# Designing a minibinder against a DUF177 domain-containing protein

The target is a DUF177 domain-containing protein from a Bacteroidota bacterium.

Target sequence: MFDLKQFMIPYIGLSQGEHRFEYKINELFFEELGYSEMKQGLFKINLDLLKQSSMMTLNFEIKGESTVTCDRCLDEFILPIEAEQKLFVKFGDETHEETDEIFILSRNEQELDVAQFIYEYIILAMPPVFTHPEGECNPEIEKKLEELKPKNNNNDDIDPRWDILKNLK

Its site combines a helical face (Tyr119, Glu120, Ile123, Leu124), an acidic patch (Glu97, Asp100, Glu101) and two loops, one bearing Tyr35 and Glu37, the other Pro127 and Pro128. The 63-residue binder meets it with two helices joined by a loop.

Starting binder: QDADEAFDRFKARIERKMERQLPDRYSPDEVRAFFRRFERHYAAARERHEERERARRRAKRRQ

Computed backbone of the complex, before any changes:
Amino acid sequence: MFDLKQFMIPYIGLSQGEHRFEYKINELFFEELGYSEMKQGLFKINLDLLKQSSMMTLNFEIKGESTVTCDRCLDEFILPIEAEQKLFVKFGDETHEETDEIFILSRNEQELDVAQFIYEYIILAMPPVFTHPEGECNPEIEKKLEELKPKNNNNDDIDPRWDILKNLK
Amino acid sequence: QDADEAFDRFKARIERKMERQLPDRYSPDEVRAFFRRFERHYAAARERHEERERARRRAKRRQ
């Protein structure tokens, strides 16, 4: 049974210095969070936690893939996803995000929950649009799109629909 | 119903990060596309959760 408690780090019991955690998540992770539909997502997370006297530094390395629908041809394909993120955890009176990289944990807490950070880092690593690599869309759709392409190629910014794919090239 | 409020809080946290980080990486049109997909993603996740709950209730009735 998948349990989000594995993402609760009981940091008080950790010695000072470096600690490594490894997580493997699939669609059950996203179902338990209740906030996402990431069909057939498979990810491996390496978390390096450096515990110091007054703060912790967390380095997340996330590698995986998700099944997504292509915005161009509408067929499903597997999108590889990679992210690297750093989080500084400091202590204060109330738990809150100080910045995107600085998290304040209440001195009354005894555990640090990293599940939501992992999810957020995955979402932020996704591209704005999902498209197959060049030439890998449904061949019939590729042919139709080529036939509909505007003949004026002197000003690509005028017709951004065809430029949606630039960020994937 | 309480799941809708949890989605909204979780969504707001991610949306703040999107507002702060995405403009440095993407054009305004791309940022809007990111937000539109994100909204669809959460709507689909809510619907899928409700379908699974209905299926779970049906399976319990057969026991």

All structures and effects on binding here come from computational prediction, not measurement. Each variant makes one edit to the binder and is compared with the parent sequence, the best design so far.

## Around the edges of the interface

Changing histidine 49 to glutamate gives a large predicted loss. His49, in helix 2, has no consistent contact with the target, yet the variant cannot be placed with confidence. Added negative charge may suit this acidic target poorly, but the contacts offer no explanation.

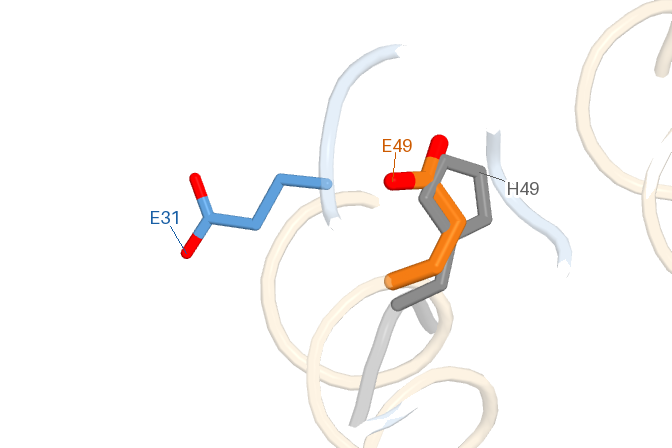
Histidine 49 to glutamate near target Glu31, overlaid on the parent's pose, with the old side chain gray, the new one orange and target residues blue. In every panel, a dashed line is a polar contact in that particular model; the text counts only contacts that most of the models share.

Arginine 40 to lysine is strongly disfavored by the calculation. This helix 2 arginine only grazes the target's Asp71, and lysine keeps its charge, so the contacts say little about why no reliable pose emerges.

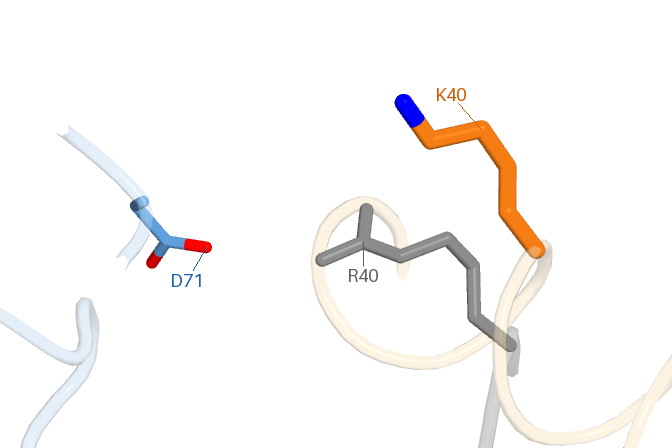
Arginine 40 to lysine, overlaid on the parent's pose, with target Asp71.

The reverse swap in helix 1, lysine 11 to arginine, underperforms badly in silico. Lys11 makes no lasting target contact, and the variant's placement is uncertain. This result also goes unexplained.

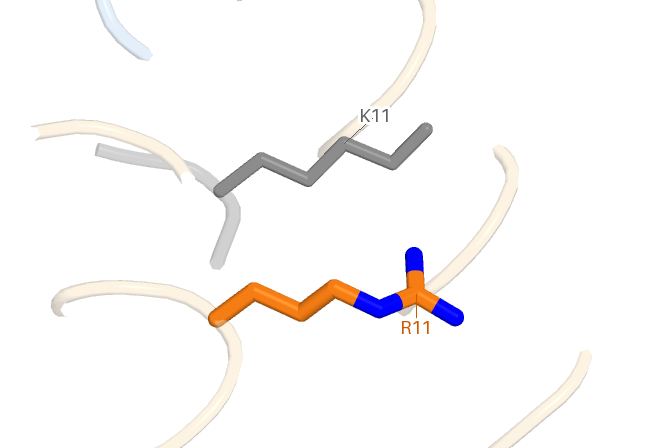
Lysine 11 to arginine, with no target residue close enough to draw.

Alanine 45 to phenylalanine is expected to hurt considerably. Ala45, in helix 2, rests against the target's Tyr35 and Ser36. The variant has no dependable pose, plausibly because a ring cannot fit where a methyl group sits.

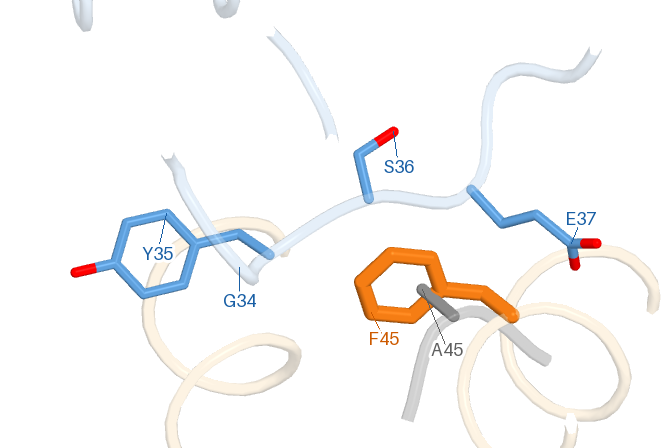
Alanine 45 to phenylalanine, overlaid on the parent's pose, with target Gly34, Tyr35, Ser36 and Glu37.

Arginine 9 to glutamate brings a predicted gain and enters the parent sequence. Neither side chain at this helix 1 position makes steady contact with the target. The effect may be indirect, perhaps by easing repulsion within the very basic binder.

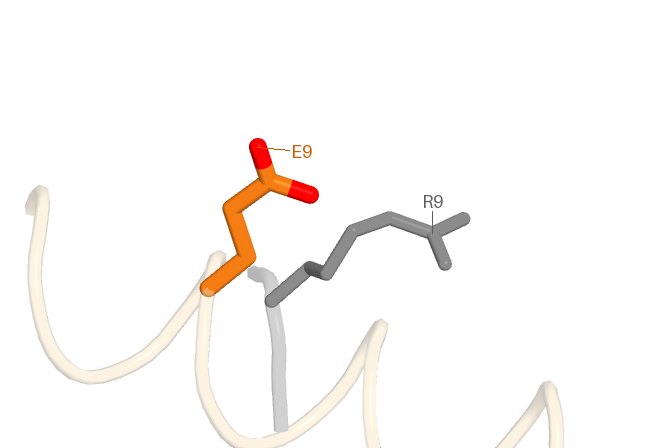
Arginine 9 to glutamate, with no target residue close enough to draw.

## Helix 1, from the acidic patch to Tyr35

Arginine 13 to lysine is predicted to weaken binding sharply. Arg13 forms salt bridges with the target's Glu97 and Glu120 and also lies against Gln116 and Phe117. With lysine, no trustworthy pose is found. Charge alone seems insufficient, and arginine's longer reach and broad guanidinium group may matter.

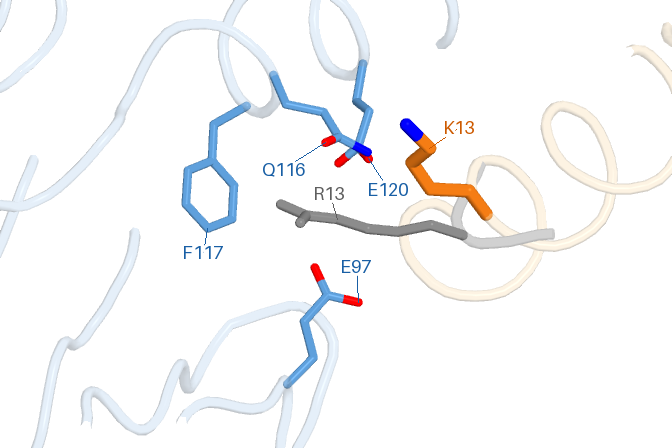
Arginine 13 to lysine, overlaid on the parent's pose, with target Glu97, Gln116, Phe117 and Glu120.

With arginine 20 to glycine, the predicted loss is large. Arg20 packs against the target's Asp100 and forms a salt bridge with it, whereas the variant cannot be positioned reliably. Glycine both removes the side chain and tends to destabilize helices, and this edit cannot separate the two effects.

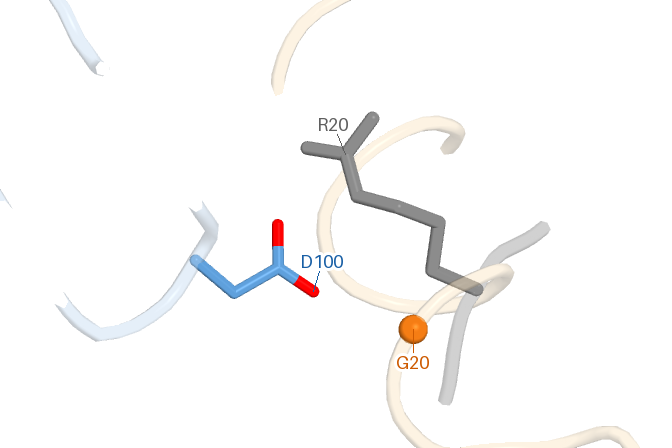
Arginine 20 to glycine, overlaid on the parent's pose, with target Asp100.

Isoleucine 14 to methionine outperforms the parent sequence in silico and is kept. Ile14 touches the target's Tyr119 and Glu120, while Met14 lies across Glu120, Ile123 and Leu124. Its flexible, unbranched chain probably reaches the hydrophobic pair more easily. Nearby, the binder's Phe10 trades target Gln116 for Glu120 and Ile123, and its Arg13 loses the salt bridge to Glu97.

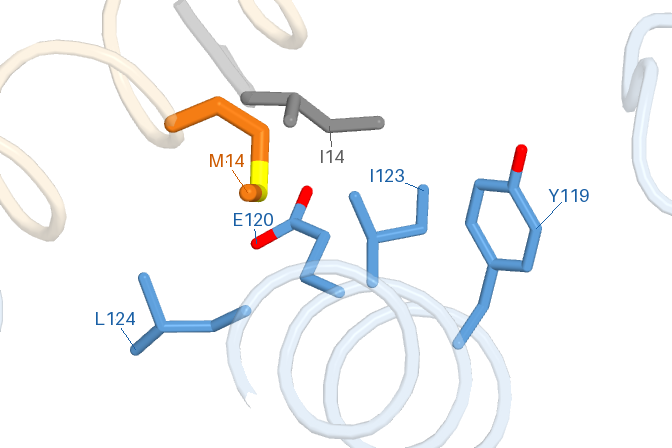
Isoleucine 14 to methionine, with target Tyr119, Glu120, Ile123 and Leu124.

Alanine 6 to arginine is favored by the calculation and joins the parent sequence. Ala6 has no stable contact, but Arg6 reaches the target's Tyr35, packing against it and forming a hydrogen bond. This extra grip may explain the gain, although contacts shift in helix 2 as well, where the binder's Arg37 and His41 exchange some target partners for backbone hydrogen bonds.

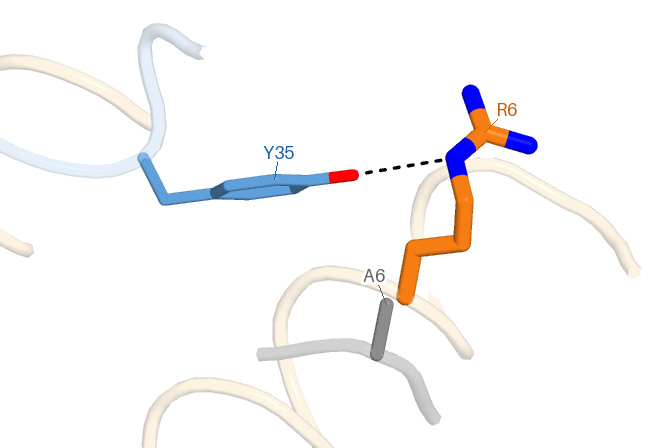
Alanine 6 to arginine, with target Tyr35.

Arginine 16 to isoleucine leaves predicted binding essentially unchanged and is not carried forward. The salt bridge from Arg16 to the target's Glu97 disappears, and Ile16 merely brushes Asp100. That bridge appears dispensable, perhaps because the binder's Lys17 also pairs with Glu97.

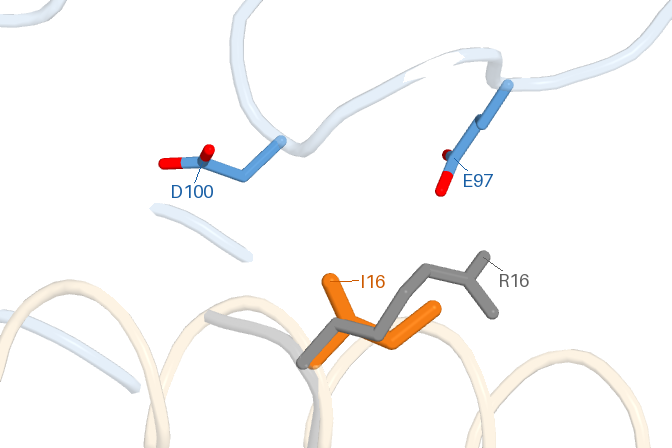
Arginine 16 to isoleucine, with target Glu97 and Asp100.

Methionine 14 to tyrosine is expected to hurt greatly. Tyr14 keeps contact with the target's Leu124 but leaves Glu120 and Ile123, instead meeting Pro128 and hydrogen bonding to the backbone of Met126. The binder adopts a different pose, suggesting that the rigid ring does not fit the space methionine fills.

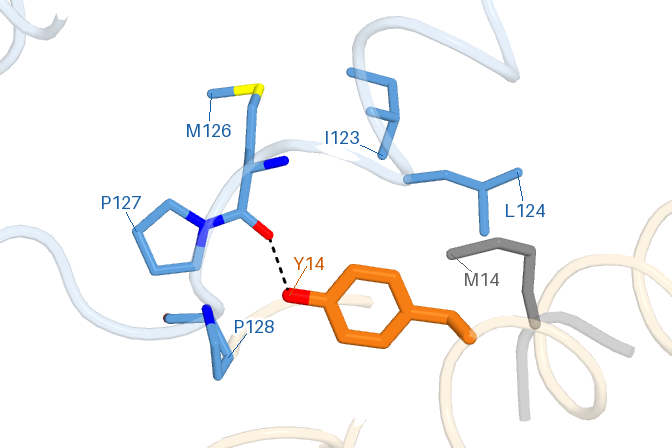
Methionine 14 to tyrosine, with the old binder overlaid on the new pose and target Ile123, Leu124, Met126, Pro127 and Pro128 drawn.

Phenylalanine 10 to serine produces a large predicted loss. Phe10 spans the target's Tyr35, Ser36, Tyr119, Glu120 and Ile123, linking a loop to the helical face. Ser10 offers only a hydrogen bond to Glu120, and the binder's Arg6 also loses its hold on Tyr35. A small polar group probably cannot replace so much buried surface.

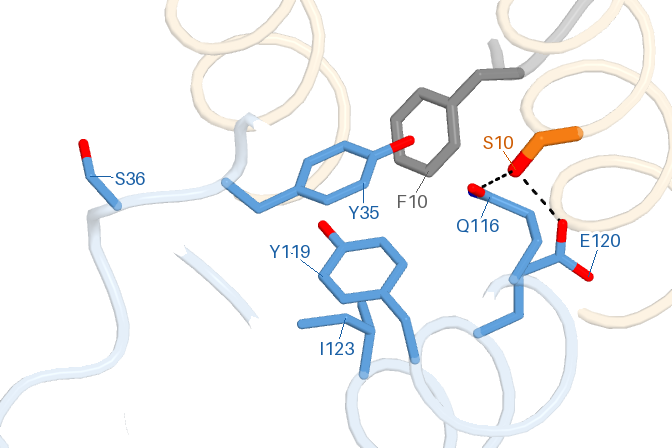
Phenylalanine 10 to serine, with target Tyr35, Ser36, Gln116, Tyr119, Glu120 and Ile123.

Arginine 13 to leucine underperforms in silico. In the parent sequence, Arg13 packs against the target's Glu97 and Glu120 and forms a salt bridge with the latter. Leu13 only skims these residues and Gln116, and the binder's Arg16 loses its bridge to Glu97. Since lysine also scores poorly here, the position seems to need arginine's shape together with its charge.

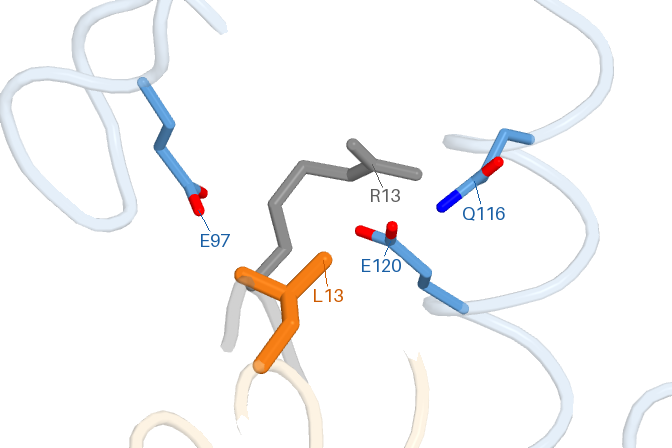
Arginine 13 to leucine, with target Glu97, Gln116 and Glu120.

## The connecting loop and the end of helix 1

Tyrosine 26 to tryptophan is heavily disfavored by the calculation. Tyr26, in the binder's loop, rests on the target's Pro128, and Trp26 touches both Pro127 and Pro128. Aromatic rings generally pair well with proline, so the contacts do not account for the loss. The larger ring may strain the loop.

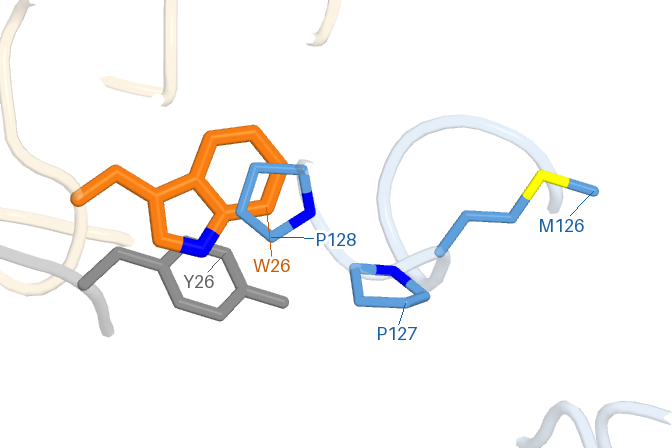
Tyrosine 26 to tryptophan, with target Met126, Pro127 and Pro128.

Arginine 20 to leucine is neutral in silico, and the parent sequence stays as it is. Arg20 here forms salt bridges with the target's Asp100 and Glu101, while Leu20 simply packs against Asp100. Those bridges therefore look expendable. The predicted loss with glycine more likely reflects missing packing or a less stable helix.

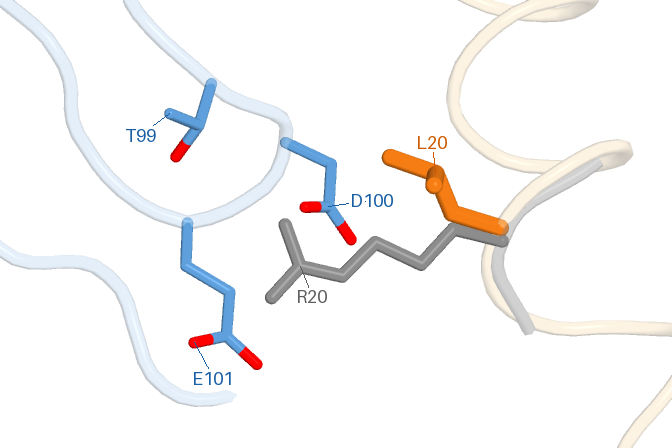
Arginine 20 to leucine, with target Thr99, Asp100 and Glu101.

Tyrosine 26 to phenylalanine makes little predicted difference and is not adopted. Phe26 sits on the target's Pro128 as tyrosine does, suggesting that the hydroxyl adds little. Elsewhere, the binder's Phe34 gains contact with Met126 and Pro127, while its Arg6 loses the hydrogen bond to Tyr35.

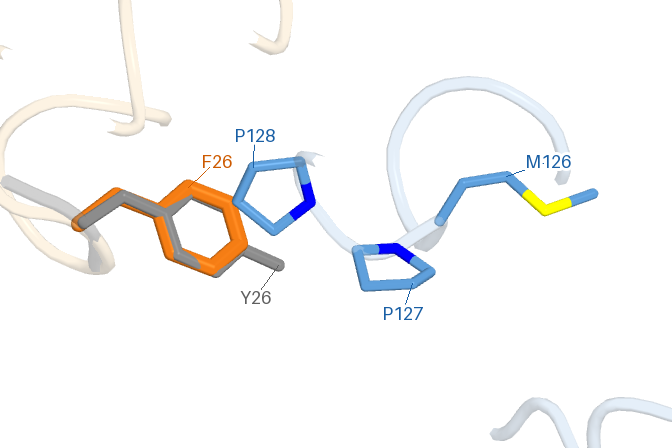
Tyrosine 26 to phenylalanine, with target Met126, Pro127 and Pro128.

## What the target asks of a binder

The best design carries three edits: alanine 6 to arginine, arginine 9 to glutamate and isoleucine 14 to methionine. It far outperforms the starting binder in silico, and its interface is predicted with confidence.

Final binder: QDADERFDEFKARMERKMERQLPDRYSPDEVRAFFRRFERHYAAARERHEERERARRRAKRRQ

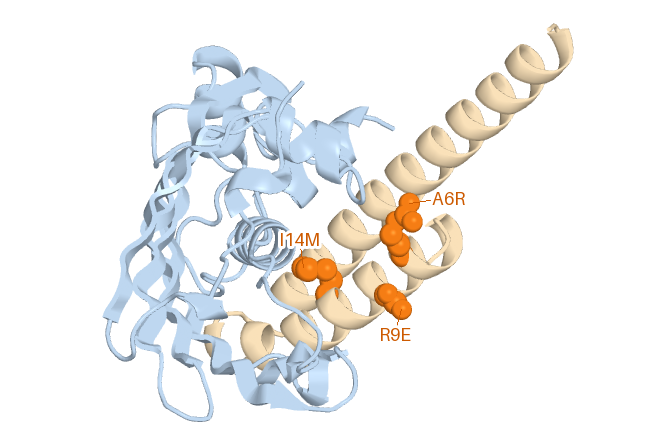
The final complex, with the target pale blue, the binder pale orange and the side chains that differ from the start shown as orange spheres.

The predictions favor a hydrophobic center on helix 1, with the binder's Phe10 spanning target Tyr35 and the helical face, and its flexible Met14 against Ile123 and Leu124. They favor arginine at binder position 13, facing the target's Glu97 and Glu120, and at position 6, beside its Tyr35. Glutamate is preferred to arginine at position 9, away from the contact surface.

At binder position 26, the calculations favor a single aromatic ring on target Pro128, and at position 45, a small side chain against Tyr35 and Ser36. Positions 16 and 20 can each give up their salt bridges for an aliphatic side chain at little predicted cost.

The edits to avoid, by these predictions, are bulkier rings at binder positions 14, 26 and 45, serine at 10, lysine or leucine at 13, and glycine at 20. They also favor keeping Lys11, Arg40 and His49 over the replacements tried, although these binder residues make little or no contact with the target.